The target is a VRR-NUC domain-containing protein from Paracoccaceae.

Target sequence: MKERTIQNKILIALSKEYAGRSIWWTNDTGVAKSMDGKRTISFGLKGSPDILGCLGGRFIGIEVKTESGKQREAQAKFQKAFERAGGVYIIARSVEDALSAVRTIASA

Starting nanobody, numbered sequentially along the chain: DVQLVESGGGLVQPGGSLRLSCAASGRSISDYAMGWFRQAPGKEREFVVAINNNGDTDDAVSLEGRFTISRDNAKNTVYLQINSLRPEDTAVYYCASTLITSARGAFREELYHYWGQGTLVTVSS

Every structure and every judgment of binding here comes from computation, not from experiment.

## Trial 1

What happens when D31→T is made in the binder's CDR1?

The variant is expected to be a stronger binder and becomes the running best. Aspartate packs against target R93 and forms a salt bridge with it; threonine hydrogen-bonds to R93 and rests against target I91. Its hydroxyl and methyl groups plausibly suit a spot where polar and hydrophobic surfaces meet.

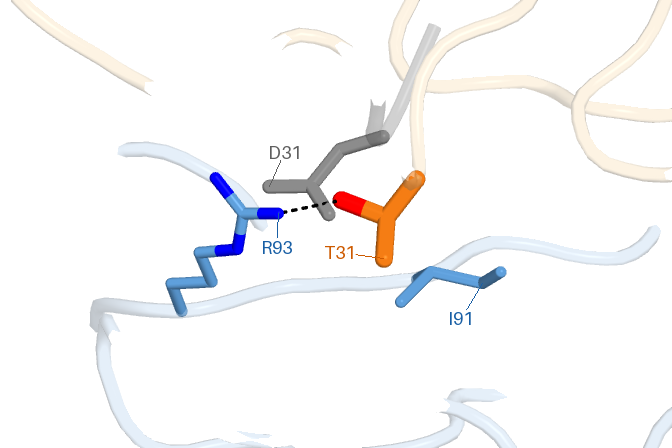
D31→T beside target I91 and R93, with the old side chain gray, the new one orange and target residues blue. Each close-up shows one of several predicted models, with close polar atoms joined by dashes; the text goes by what most predictions agree on, which may be fewer bonds.

## Trial 2

How does the design fare with L99→F/R108→I in CDR3?

It is expected to be a much weaker binder, so neither mutation is kept. Binder L99 lies against target D97 and A101, while R108 only grazes target A108. The variant cannot be placed reliably on the target. The ring may fit poorly at 99, but the two effects cannot be separated.

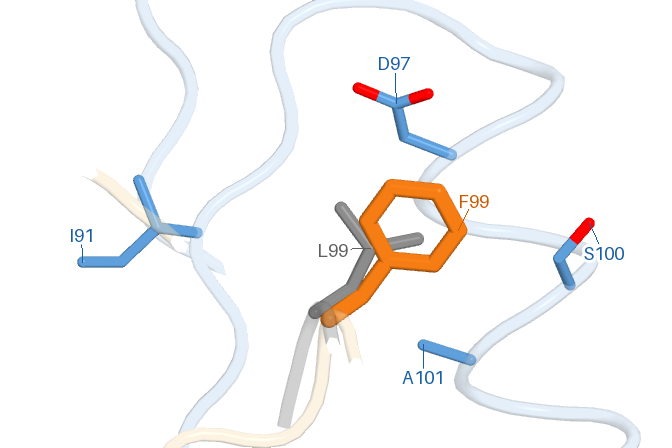
L99→F near target I91, D97, S100 and A101.

## Trial 3

What follows from N54→L/L99→P, in CDR2 and CDR3?

This pair is expected to give a stronger binder, and both mutations carry forward. Where asparagine hardly reaches the target, L54 packs against target Q79 and K80, probably along their aliphatic portions. P99 retains the contact with target D97 and gains a main-chain hydrogen bond to target I91, perhaps by restraining the loop. Either change could contribute.

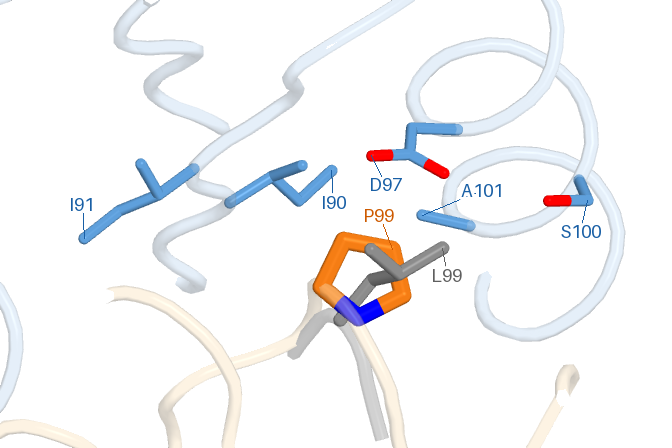
L99→P with target I90, I91, D97, S100 and A101.

## Trial 4

What does P99→R do next to target D97?

The result is expected to be a much weaker binder, and proline stays. Arginine forms a salt bridge with D97, but the backbone bond to target I91 disappears, as do CDR1 hydrogen bonds to target R93 and S94. Matching charges apparently cannot make up for those losses.

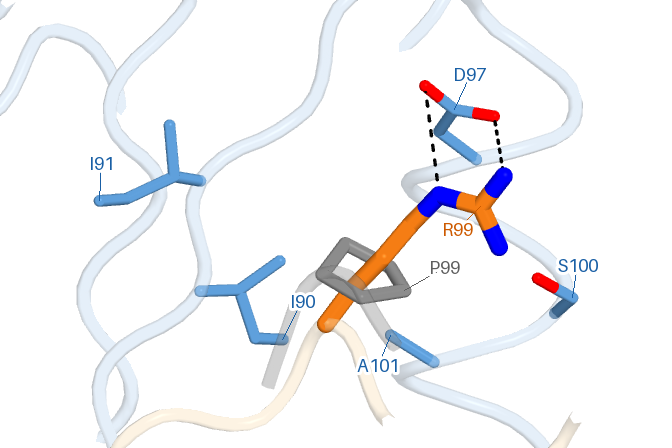
P99→R amid target I90, I91, D97, S100 and A101.

## Trial 5

How does S30→T/L54→Y compare with the running best?

It is expected to be a far weaker binder and is dropped. Beforehand, binder S30 hydrogen-bonds to target R93 and L54 lies on target Q79 and K80; afterward, no dependable pose emerges. Tyrosine may be too bulky against that helix, although this trial alone cannot assign the cause.

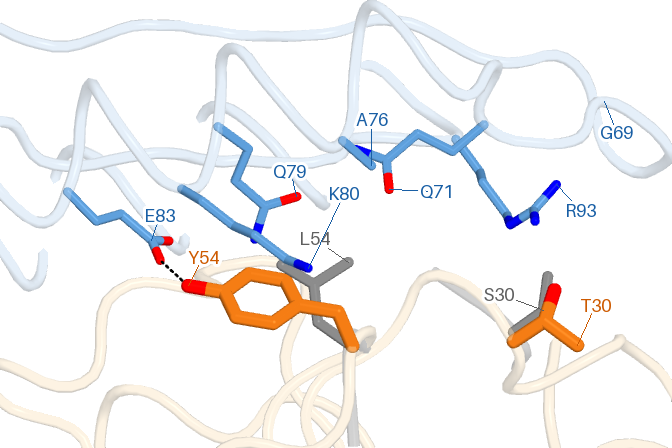
L54→Y and S30→T with target G69, Q71, A76, Q79, K80, E83 and R93.

## Trial 6

What if T31→D restores the original aspartate?

The reversion is expected to make a much weaker binder, so threonine remains. T31 packs against target I91 and R93 and hydrogen-bonds to the latter, whereas the aspartate variant now has no convincing placement. As in trial 1, this site seems to value threonine's fit above a negative charge.

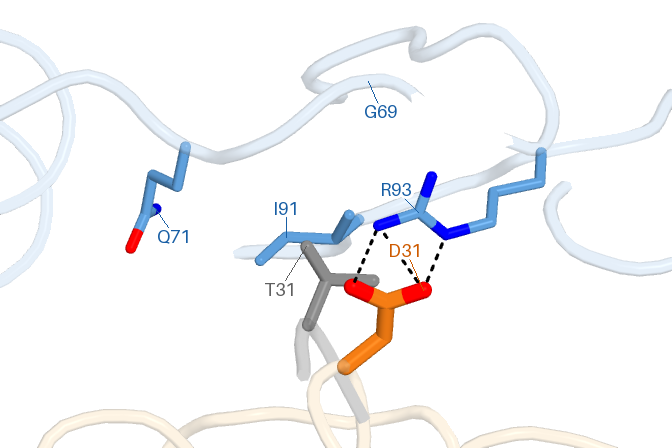
T31→D near target G69, Q71, I91 and R93.

## Trial 7

What comes of making two polar side chains hydrophobic with N53→L/T101→V?

A much weaker binder is expected, and the running best stands. Binder N53 hydrogen-bonds to target Q71 and Q79, while T101 bonds to target Q79, E83 and the backbone of Y89. The variant's position is uncertain, but neither new side chain can hydrogen-bond, so damage to this network is a likely cause.

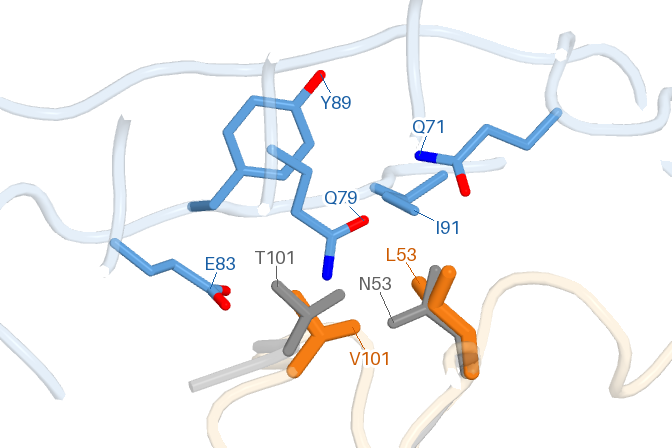
T101→V and N53→L, laid onto the earlier design's pose, with target Q71, Q79, E83, Y89 and I91.

## Trial 8

What is the effect of R27→D/S28→W in CDR1?

The variant is expected to be a much weaker binder and is set aside. Binder R27 has a salt bridge to target D97, a hydrogen bond to S94 and packing against E67 and R93; aspartate exchanges these for contacts with target S68. W28 leans on R93 but lacks serine's backbone bonds to E67 and R93. Charge reversal near two acidic target residues may contribute to the loss.

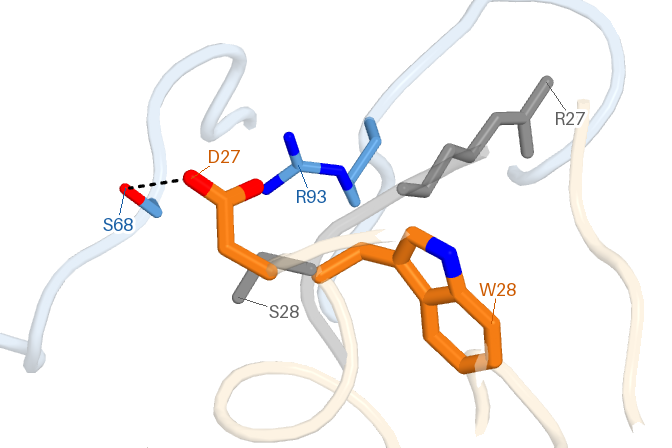
R27→D and S28→W beside target S68 and R93, with the old binder laid onto the new pose.

## Trial 9

How does the design respond to T31→W/T101→R?

It is expected to be a far weaker binder, so both threonines stay. Each sits against target I91 while hydrogen-bonding nearby. The variant yields no trustworthy pose, and a reasonable guess is that one or both sites lack room for such large replacements.

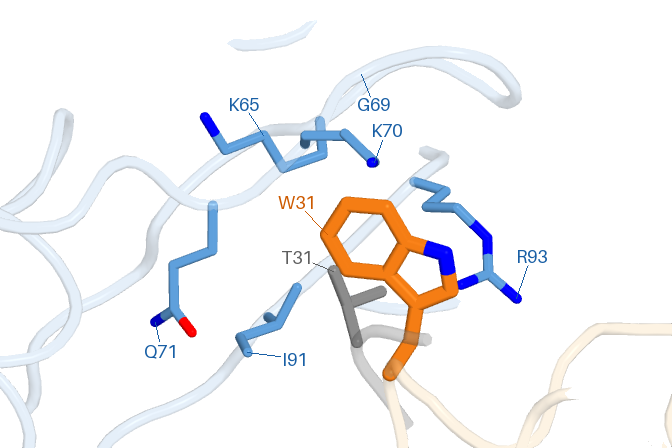
T31→W among target K65, G69, K70, Q71, I91 and R93.

## Trial 10

What results from S102→K/E110→S in CDR3?

The design is expected to be a stronger binder and takes over as the running best. The backbone of binder S102 hydrogen-bonds to target E83, which K102 merely brushes, so no new salt bridge there explains the gain. Position 110 goes from a glancing contact with target T104 to a backbone hydrogen bond, and binder R27 gains a salt bridge to target E67. These may help, but neither mutation can be credited alone.

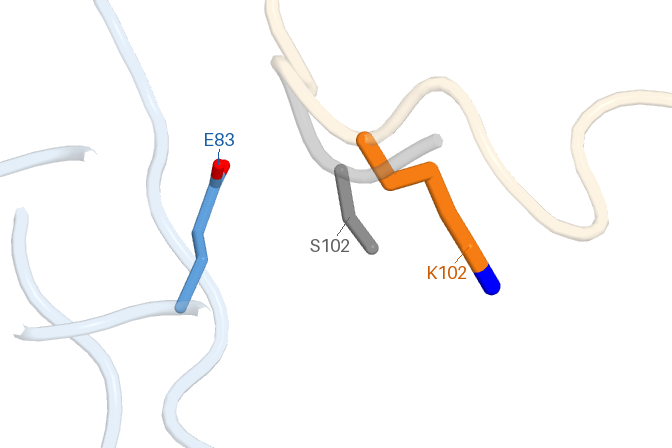
S102→K next to target E83.

## Trial 11

Where does Y32→L/A106→L leave the design?

A much weaker binder is expected, and the pair is discarded. Binder Y32 packs against target R93 and D97 and hydrogen-bonds to D97, while L32 holds no lasting contact. Binder position 106 has none in either form. Losing the tyrosine is the likelier cause, though an indirect effect from 106 remains possible.

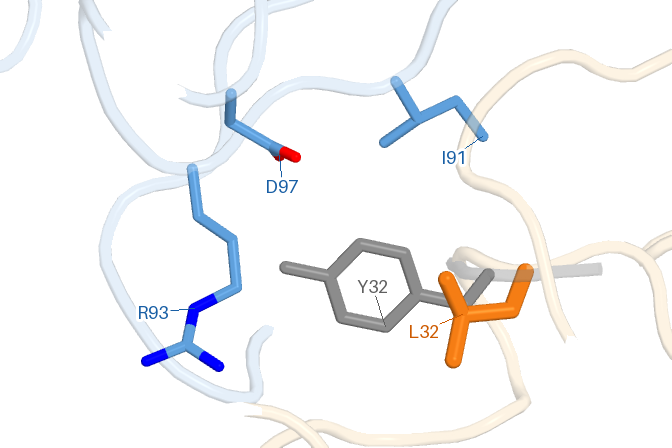
Y32→L with target I91, R93 and D97.

## Trial 12

What does G26→Y/T31→I change?

The variant is expected to be a much weaker binder and is not kept. I31 preserves packing against target I91 and R93 but lacks threonine's hydrogen bond to R93. Y26 loses glycine's faint touch on target E67, and binder S28 loses its backbone bond there. The missing hydroxyl, reduced loop flexibility or both could be responsible.

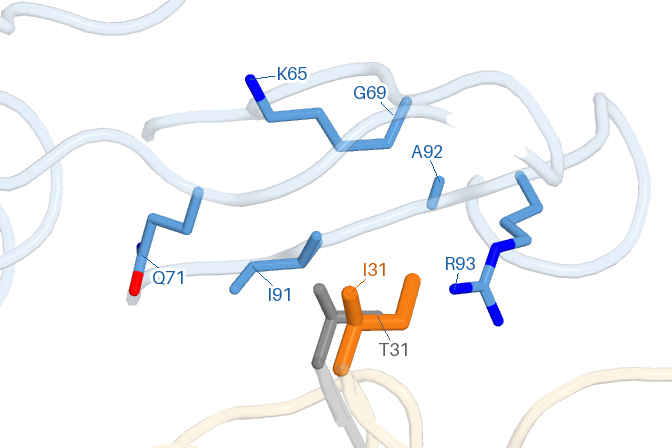
T31→I near target K65, G69, Q71, I91, A92 and R93.

## Trial 13

How does Y32→H/L54→F turn out?

It is expected to be a far weaker binder, leaving the running best in place. Binder Y32 engages target R93 and D97, and L54 covers target A76, Q79 and K80. With no reliable pose for the variant, histidine's shorter reach and phenylalanine's bulk are only possible explanations.

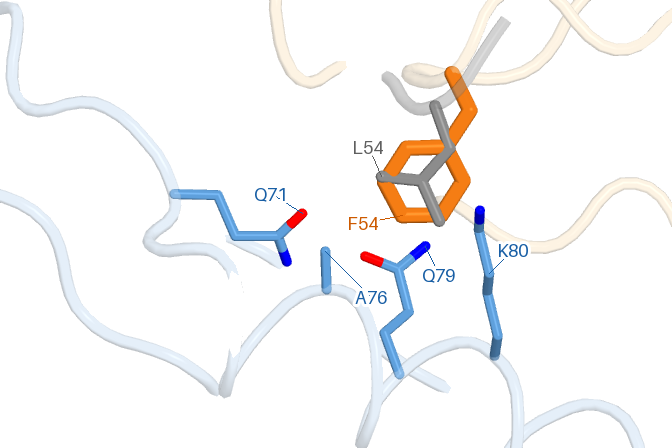
L54→F beside target Q71, A76, Q79 and K80.

## Trial 14

What if P99→L brings back the starting leucine?

This is expected to be a weaker binder, so proline is retained. Leucine still touches target D97, but the backbone bond to target I91 goes, along with CDR1 contacts to target E67 and S94. This single change shows that proline contributes in its own right, plausibly by shaping the backbone.

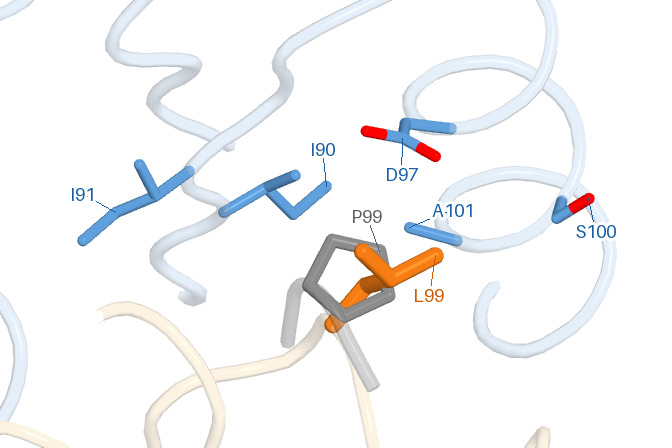
P99→L with target I90, I91, D97, S100 and A101.

## Trial 15

What happens with G26→D/S30→T?

An about equally strong binder is expected, and the running best is unchanged. D26 skims target E67 as glycine does, and T30 preserves serine's hydrogen bond to target R93. Since threonine is tolerated here, L54→Y becomes the likelier source of the loss in trial 5.

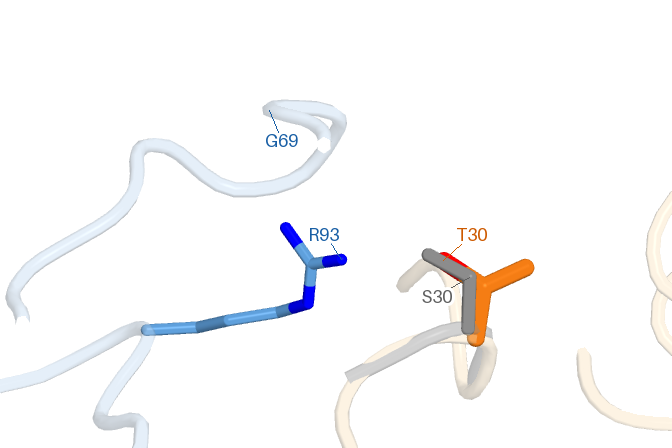
S30→T beside target G69 and R93.

## Trial 16

How does R27→K/S28→Y compare?

It is expected to be about as strong a binder and is not adopted. K27 still packs against target R93 but lacks arginine's salt bridges to target E67 and D97 and its hydrogen bond to S94. Y28 keeps a backbone bond to R93, loses the one to E67 and adds packing against target S68. The contacts do not fully explain why so little changes. Unlike in trial 8, position 27 stays positive, which may matter.

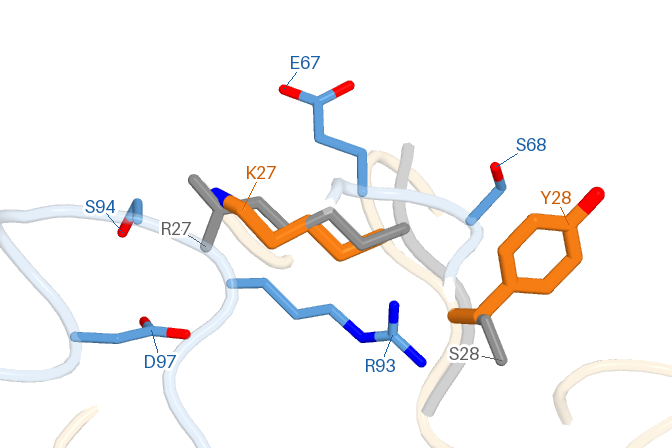
R27→K and S28→Y with target E67, S68, R93, S94 and D97.

## What the target wants

The best design overall comes from trial 10. It carries D31→T/N54→L/L99→P/S102→K/E110→S and is expected to be a much stronger binder than the starting nanobody.

Final sequence: DVQLVESGGGLVQPGGSLRLSCAASGRSISTYAMGWFRQAPGKEREFVVAINNLGDTDDAVSLEGRFTISRDNAKNTVYLQINSLRPEDTAVYYCASTPITKARGAFRESLYHYWGQGTLVTVSS

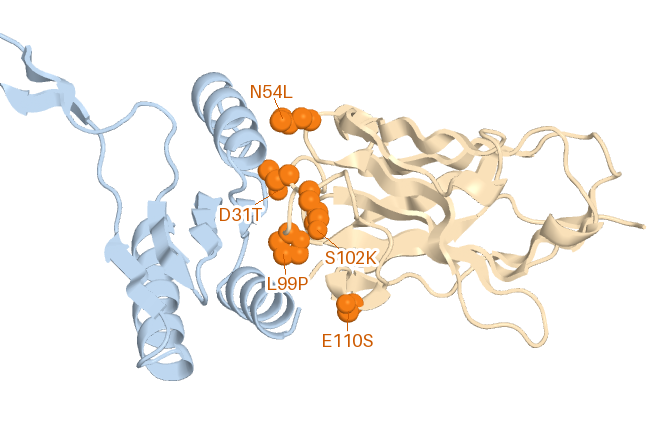
The final complex, with the target pale blue, the binder pale orange and side chains that differ from the start as orange spheres.

In CDR1, the predictions favor hydrogen bonding and packing around target R93 and D97: serine or threonine at binder position 30, threonine at 31 and probably tyrosine at 32, with a positive residue at 27. In CDR2, they favor keeping polar N53 by target Q71 and Q79, and leucine at 54 against the helix bearing target A76, Q79 and K80.

In CDR3, they favor P99 and T101 pairing with the target backbone at I91 and Y89, with the threonine also bonding to target Q79 and E83. Binder I100 and H113 cover the helix around target A101 and T104, though neither is varied, and binder K102 and S110 are supported only as a pair.

The predictions argue against aspartate at 31 and against arginine or leucine at 99, even where a salt bridge is on offer. Less certainly, because the mutations come in pairs, they disfavor aromatic rings at 54 or 99, a negative charge at 27, and replacing the hydrogen-bonding side chains at 31, 32, 53 and 101.